# Mutations at a nanobody interface with chorismate mutase

The starting design is a nanobody (VHH) modelled against a chorismate mutase from Spirochaetota, where it sits on a site made mostly of loops.

Target sequence: MDMERRLFAVRAATQLDRDNREEIIDAVCDMYDRVCETNGIGVPDMVSIMFTMTSDLRTTNPATALRSRDERFAVPLFCMQEPDVDNMLARTIRLIIHYYAPGHHVPKAVYLHGATRLRPDLSR

Starting nanobody: QVQLQESGGGLVQAGGSLRLSCAASGNTSILGTYGWYRQAPGKEREFVAGIRGGRTIYADSVKGRFTISRDNAKNTVYLQMNSLKPEDTAVYYCAAVTSDEYLLYWGQGTQVTVSS

Structure prediction before any mutation:
């Protein structure tokens, strides 16, 4: 089957109850797994993953958390701090994955924990 | 830039009903998601209900009793609270999230007291 493959991007977000190393590692890995499963994304199709986190989280880096599961995970990871501005959300980690998929693919964003409230239209 | 003003709180007997209103003003065109939260004395603020594009989500503790709705023409969000219980006693806060999901605005809160 010779279908045109295209570059897509998908977003996900999660929110932590507190700045705790283990909680962040679990939340980041769960968010990654859920977004990949929901969109059928395999590692060979990934181009990059970018994280942001809010400045009220300091105990670990989301990219380090994800790579700690398998040091052979070679997808480029980048992590940034969300701009520190008035009215920003608290304790939030976001990601975007750039990946290839067949042209008919429709990316489905994933919002978890406290972040589900950002998109009631995506929840049951 | 955005202001949220709650109204409709008060004292009500258990089993009764109240309707809260939240009027949004200022640069409201950037808002995409509205919600209600509540905070009882000595407890942390908790989520109650949210609405975006006609789709709603509720906390388990209020499902079937509370209804969130929105009047886009009036930039107003409502929380219809039925079958009220003493444990619903709290300060209720209106919240709004920008369409891009980065910014969150809060109202000042309105007291709801449910007597047994």
């Amino acid at each position: 089957m010779d279908m045109e493959r295209r570059l897509f991007a998908v977003r996900a977000a999660t929110q932590l109850d507190r700045d705790n190393r283990e909680e962040i590692i679990d939340a980041v890995c769960d968010m990654y797994d859920r977004v990949c499963e929901t969109n059928g994304i395999g590692v060979p199709d990934m181009v990059s993953i970018m994280f942001t986190m809010t400045s009220d989280l300091r105990t670990t880096n989301p990219a380090t958390a994800l790579r700690s599961r398998d040091e052979r995970f070679a997808v480029p990871l980048f992590c940034m701090q969300e701009p520190d501005v008035d009215n920003m959300l608290a304790r939030t980690i976001r990601l975007i994955i750039h990946y290839y998929a067949p042209g008919h693919h429709v990316p489905k964003a994933v919002y978890l924990h406290g972040a589900t409230r950002l998109r009631p239209d995506l929840s049951r | 830039q955005v202001q949220l003003q709650e109204s409709g709180g008060g004292l009500v007997q258990a089993g009764g009903s109240l309707r809260l209103s939240c009027a949004a003003s200022g640069n409201t065109s950037i808002l995409g998601t509205y919600g209600w939260y509540r905070q009882a004395p000595g407890k942390e603020r908790e989520f109650v209900a949210g609405i975006r594009g006609g789709r709603t989500i509720y906390a388990d503790s209020v499902k079937g009793r509370f209804t969130i709705s929105r009047d886009n023409a009036k930039n107003t969000v409502y929380l219809q609270m039925n079958s009220l219980k003493p444990e619903d006693t709290a300060v209720y806060y209106c919240a709004a999230v920008t369409s891009d999901e980065y910014l969150l605005y809060w109202g000042q809160g309105t007291q709801v007291t449910v007597s047994s």

Numbering is sequential along each chain and follows no antibody scheme. Residues belong to the binder unless labelled as the target's.

CDR3 runs along the target loop around N87 and places E101 between target R11 and R119. CDR1 and CDR2 meet the target's C-terminal stretch around P120, while framework residues Y37 and F47 rest against target R117. All structures and binding outcomes here are computed predictions, not measurements. Each candidate is built from and compared with the template, the leading design at that point, beginning with the starting nanobody.

## 1. E101D

In CDR3, E101 forms salt bridges with target R11 and R119, a hydrogen bond to target Y111 and a backbone hydrogen bond to target R94. Shortening it to aspartate leaves predicted affinity about the same, and the template stands. D101 keeps both hydrogen bonds and trades target R119 for R94 as a salt-bridge partner, apparently an even exchange.

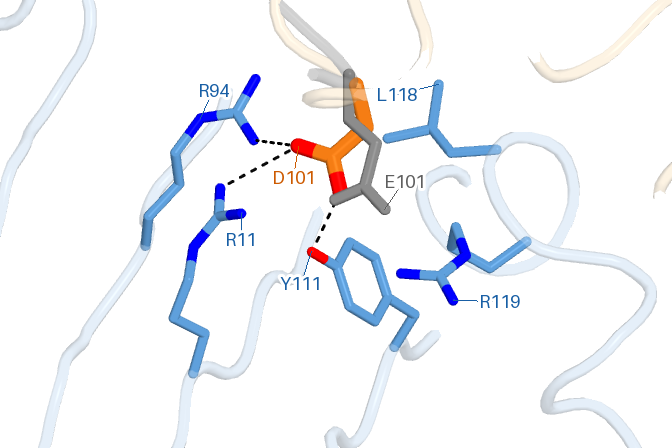
E101D, with the old side chain in gray, the new one in orange and target R11, R94, Y111, L118 and R119 in blue. These views use one predicted model apiece and draw its polar contacts as dashes; some don't hold up in repeat predictions, and the text doesn't count them.

## 2. Y102E

The ring of Y102, in CDR3, lies against target E82 and R94. Replacing it with glutamate is predicted to impair binding, so tyrosine stays. The complex cannot be modelled reliably, but loss of ring packing and repulsion from target E82 are plausible causes.

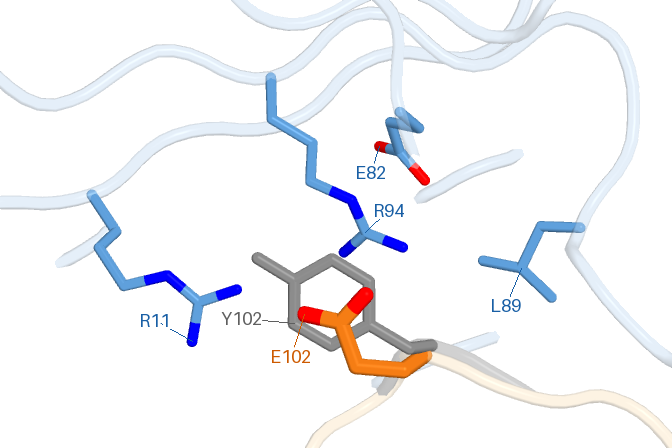
Y102E beside target R11, E82, L89 and R94.

## 3. V97I

V97, early in CDR3, makes a nonpolar contact with target L118. With isoleucine there, the candidate comes out level in the prediction and is not kept. The longer side chain also reaches target R117, a contact that seems to add little.

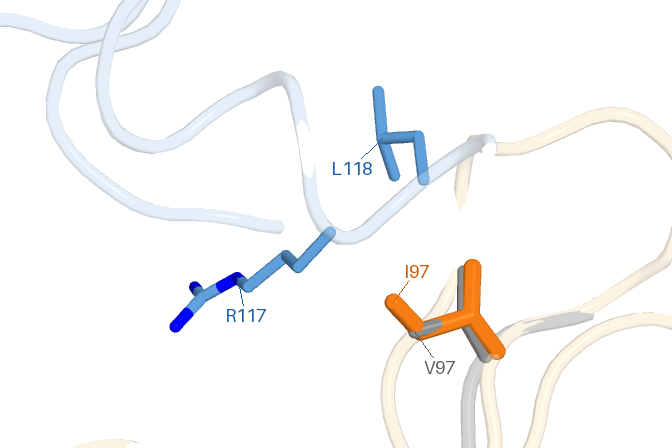
V97I with target R117 and L118.

## 4. D100S+L104I

Both mutations fall in CDR3. D100 only grazes target R11, whereas L104 hydrogen-bonds through its backbone to target N87 and leans on target L89. Predicted affinity is essentially unchanged, and neither mutation is adopted. S100 and I104 reproduce the old contacts, probably because the first is peripheral and the second preserves both main-chain bonding and hydrophobic bulk.

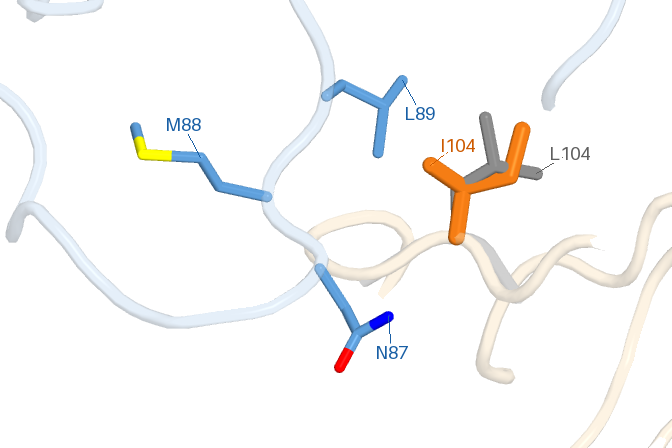
L104I next to target N87, M88 and L89.

## 5. Y102D

A short acidic side chain replaces the CDR3 tyrosine that contacts target E82 and R94. The candidate underperforms in silico and is set aside. No dependable binding geometry emerges. As with glutamate, any attraction to target R94 appears insufficient to make up for the ring.

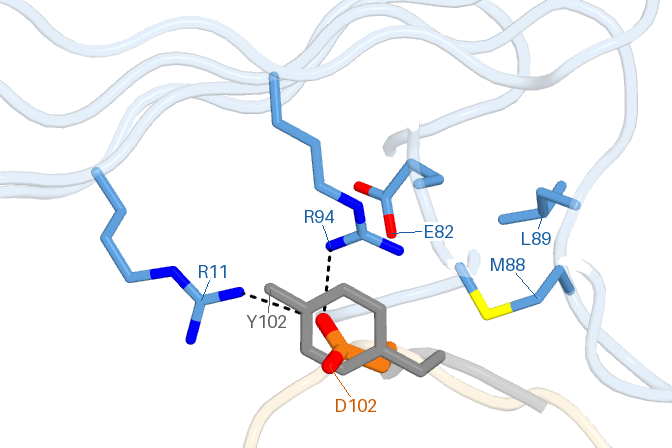
Y102D among target R11, E82, M88, L89 and R94.

## 6. Y105F

Y105 ends CDR3 and rests against target N87, and phenylalanine removes only its hydroxyl. The mutation is predicted to have little effect on binding, so the template keeps tyrosine. F105 makes the same contact, suggesting that the hydroxyl is dispensable.

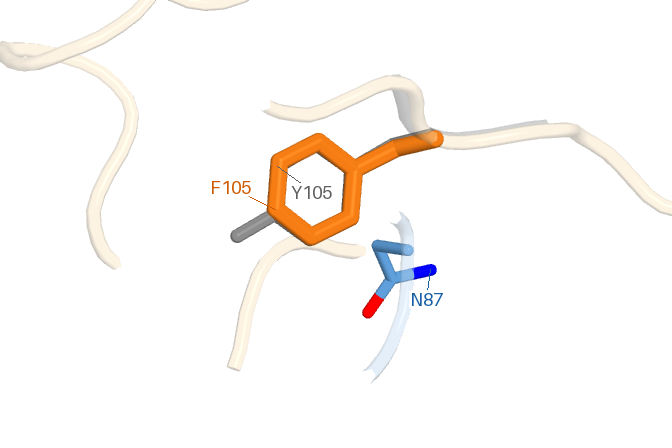
Y105F and target N87.

## 7. R52E+Y102N

R52 in CDR2 touches target R119, P120 and D121, with its positive charge close to that of the target arginine. Its charge is reversed, while Y102, lying against target E82 and R94, becomes asparagine. Predicted affinity decreases sharply, and both mutations are dropped. The model is too uncertain to show new contacts. Losing the ring may matter, and E52 could repel target D121, but the two effects cannot be separated.

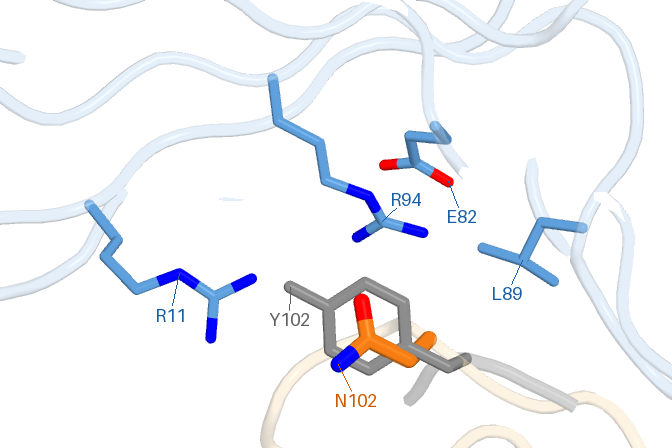
Y102N with target R11, E82, L89 and R94.

## 8. Y102K

Lysine puts a flexible, positive side chain where Y102 meets target E82 and R94. This candidate comes out far behind in the prediction and is discarded. Its placement on the target is unresolved. Lysine could in principle pair with target E82, but it lacks the flat ring and may be repelled by target R94.

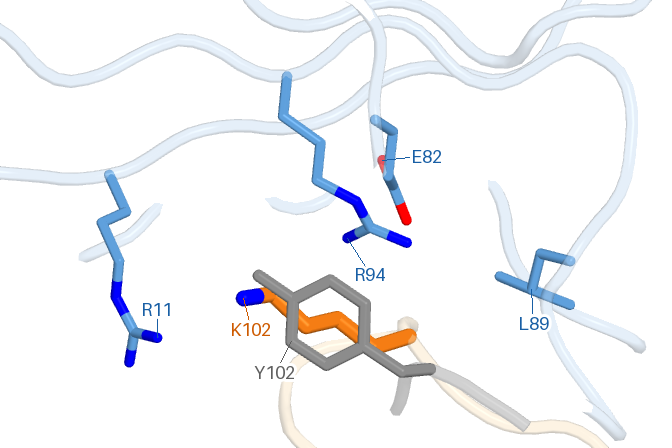
Y102K near target R11, E82, L89 and R94.

## 9. L103D

L103 in CDR3 sits against target N87. Aspartate at this position is predicted to impair binding severely, and the template is unchanged. There is no trustworthy structure to inspect. A likely cost is stripping water from a charged group where a nonpolar one lay against the target loop.

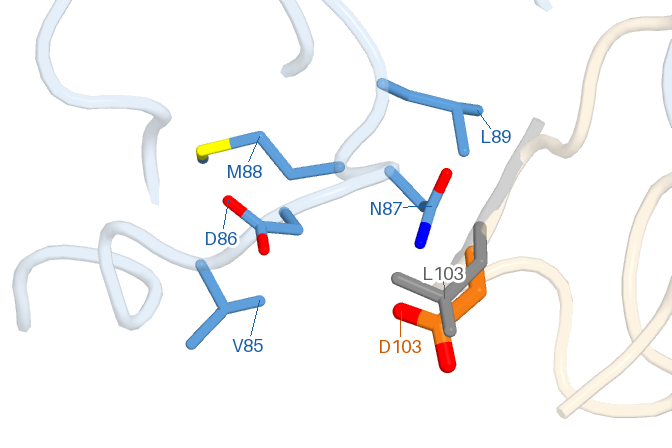
L103D alongside target V85, D86, N87, M88 and L89.

## 10. Y102I

Isoleucine offers target E82 and R94 a branched, nonpolar side chain in place of the Y102 ring. Predicted affinity is much lower, so the mutation is rejected. The prediction does not settle on a bound arrangement. Since acidic, basic and aliphatic replacements all fall behind, the position probably depends on tyrosine's shape or aromatic character.

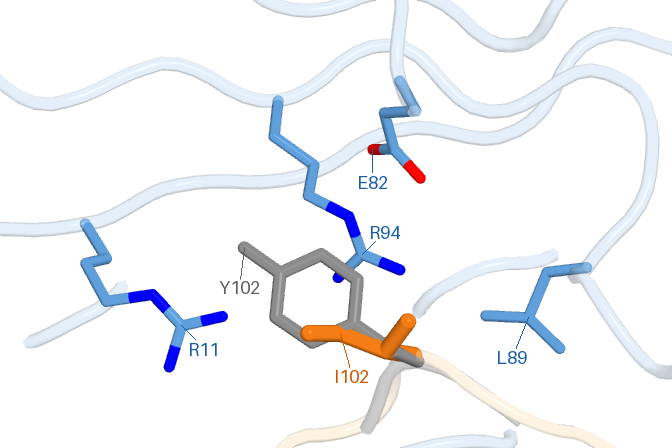
Y102I shown with target R11, E82, L89 and R94.

## 11. I51T+L103I

I51 in CDR2 only brushes target P120, and L103 in CDR3 contacts target N87. With threonine and isoleucine in their places, the candidate outperforms the template in silico and replaces it.

T51 has no consistent target contact, while I103 touches both target N87 and M88, and the whole nanobody shifts. F47 moves from target R117 to P120 and R124, and D100 gains a backbone hydrogen bond to target R11. T33 in CDR1 loses its hydrogen bond to the backbone of target L118, and R52 leaves target P120. The new seating may account for the gain, though neither mutation can be credited alone.

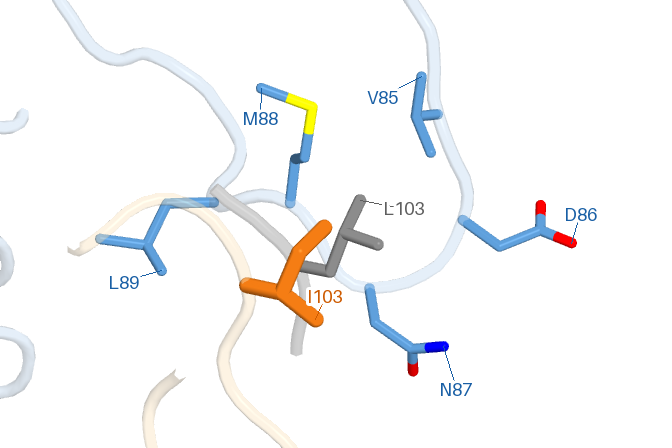
L103I beside target V85, D86, N87, M88 and L89.

## 12. E101P+I103L

Proline replaces E101, which still bridges target R11 and R119 and hydrogen-bonds to target R94 and Y111. I103, against target N87 and M88, reverts to leucine. The pair underperforms by a wide margin in silico and is not retained. Its contacts cannot be assigned reliably. Proline removes both the charge and the backbone NH, a plausible cause, although the reversion may contribute.

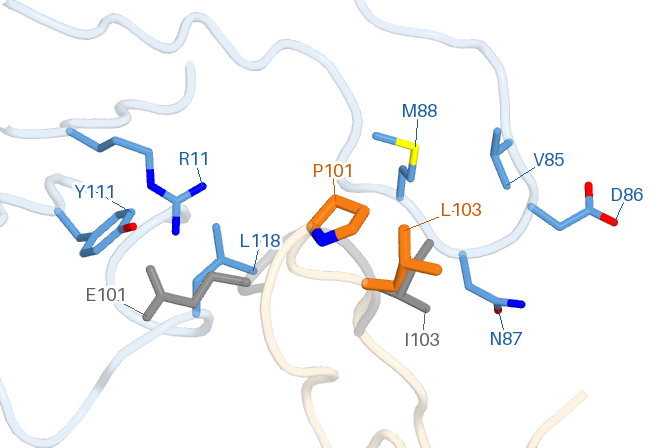
E101P+I103L laid onto the template's pose, with target R11, V85 to M88, Y111 and L118.

## 13. E101L

Leucine keeps roughly the bulk of E101 but lacks the carboxylate that engages target R11, R119 and Y111. Predicted affinity decreases steeply, and the template keeps glutamate. Although the modelled complex is unreliable, the result suggests that this arginine-rich patch needs a negatively charged hydrogen-bond acceptor.

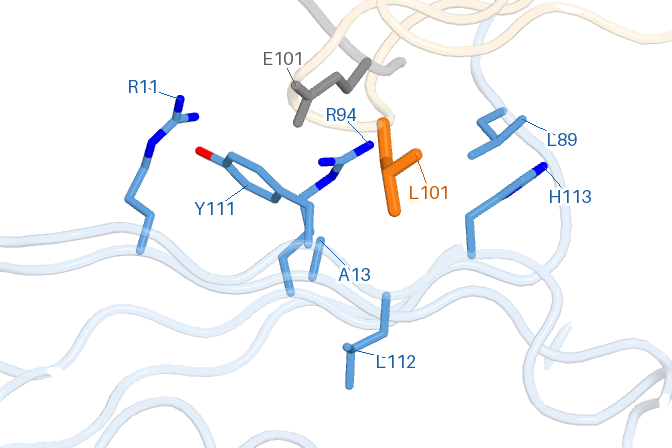
E101L among target R11, A13, L89, R94, Y111, L112 and H113.

## 14. I57S

In the current template, I57 of CDR2 lies against target D121 and R124. Changing it to serine is predicted to improve binding, and this candidate becomes the template. S57 stays against target D121 and hydrogen-bonds to the backbone of target L122, while nearby R55 gains contacts with both. A small polar residue may let CDR2 settle closer to this highly charged tail.

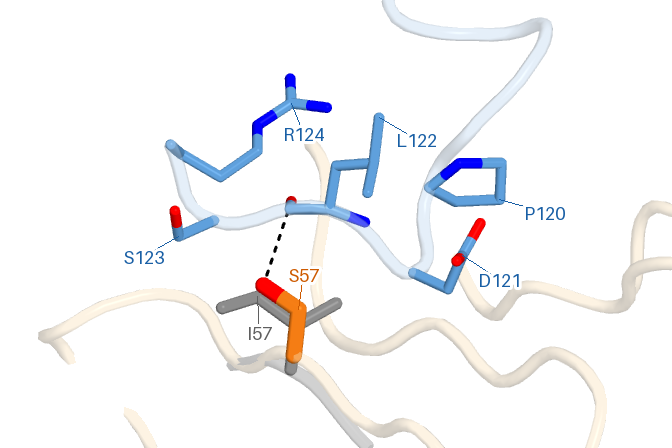
I57S with target P120, D121, L122, S123 and R124.

## 15. T51R+Y105V

T51 in CDR2 now has marginal contact with target D121, and Y105 in CDR3 still rests on target N87. With arginine and valine substituted, the candidate performs on a par with the template in silico and is not carried forward. R51 remains at the fringe and V105 retains the contact with target N87, so both positions appear permissive.

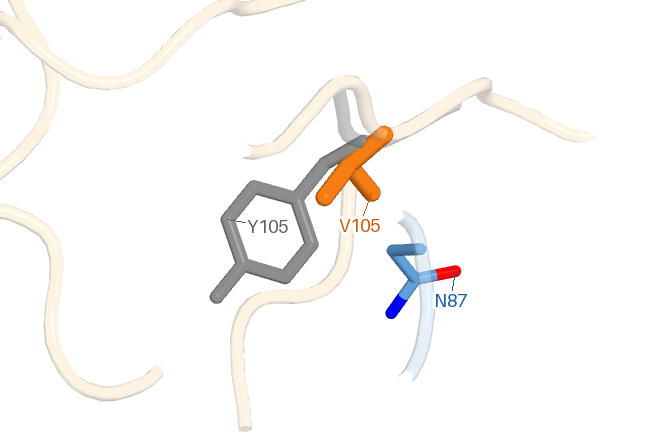
Y105V next to target N87.

## 16. T56N+S57Y

Two CDR2 neighbours change together: T56, which skims target D121, and S57, which touches that residue and bonds to the backbone of target L122. Predicted affinity is similar, and the template stands. Y57 gives up the hydrogen bond but spreads across target P120, D121 and R124. Meanwhile T33 loses contact with target P120 and D121, and R52 with target D121, so gains and losses may cancel.

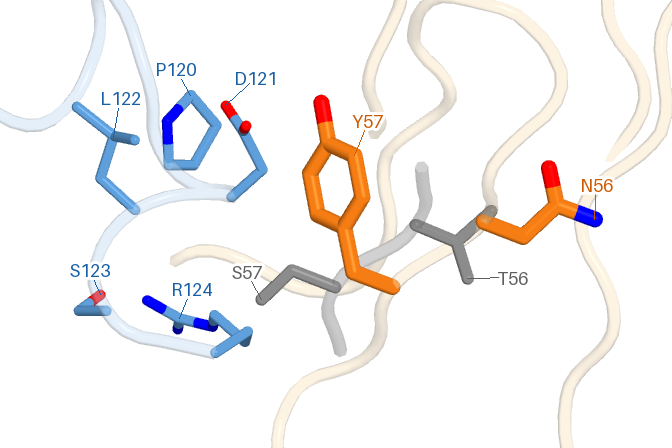
T56N+S57Y alongside target P120, D121, L122, S123 and R124.

## 17. E101D

The mutation from candidate 1 is now made in a template carrying I51T+I57S+L103I, where E101 pairs with target R11 and R119 and hydrogen-bonds to target R94 and Y111. The candidate comes out ahead in the prediction and is adopted. D101 keeps the hydrogen bonds and the salt bridge to target R119 but loses the one to target R11, so the contacts do not explain the gain. The shorter acid may simply suit the shifted binding geometry.

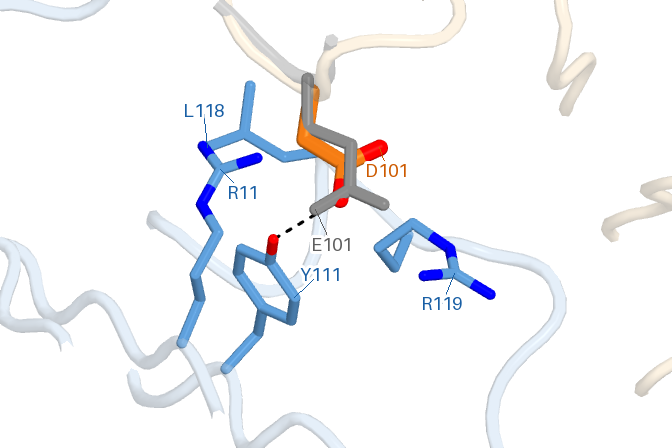
E101D beside target R11, Y111, L118 and R119.

## The final design and what the target favors

The best design overall is candidate 17, which carries I51T+I57S+E101D+L103I. Its complex is modelled with confidence, and its predicted affinity is much higher than that of the starting nanobody.

Final sequence: QVQLQESGGGLVQAGGSLRLSCAASGNTSILGTYGWYRQAPGKEREFVAGTRGGRTSYADSVKGRFTISRDNAKNTVYLQMNSLKPEDTAVYYCAAVTSDDYILYWGQGTQVTVSS

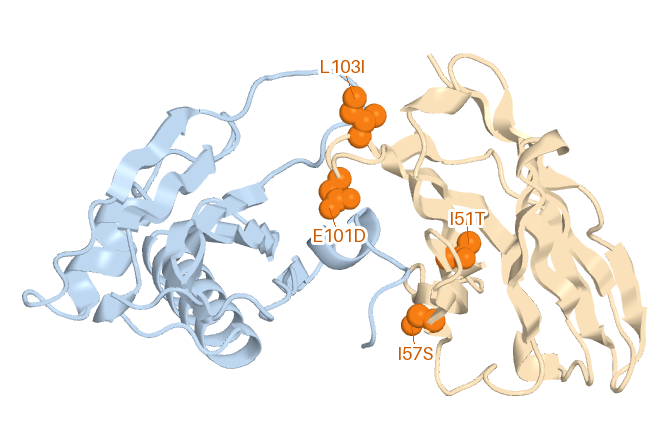
The final complex, with the target in pale blue, the binder in pale orange and side chains that differ from the start as orange spheres.

The predictions favor an interface carried by CDR3 positions 101 to 104. Position 101 calls for an acid facing the target's arginines and Y111, with aspartate matching or beating glutamate depending on the rest of the design. Position 102 favors tyrosine, which finally lies against target M88 and R94, although other aromatics are untested. Positions 103 and 104 suit leucine or isoleucine along target N87 to L89, with the backbone of 104 bonded to that of target N87.

At the target's C-terminal stretch, serine is preferred to isoleucine at binder position 57, and tyrosine does about as well when paired with T56N. The serine's hydrogen bond is absent from the final model, so it may not be the source of the advantage. T33, R52, R55 and S57 surround target D121, with R55 forming a salt bridge, while Y37 and W106 contact target R117. Positions 51, 56, 97, 100 and 105 tolerate the replacements tried.

The predictions argue against removing the acid at 101, exchanging the ring at 102 for a charged or aliphatic side chain, and placing aspartate at 103.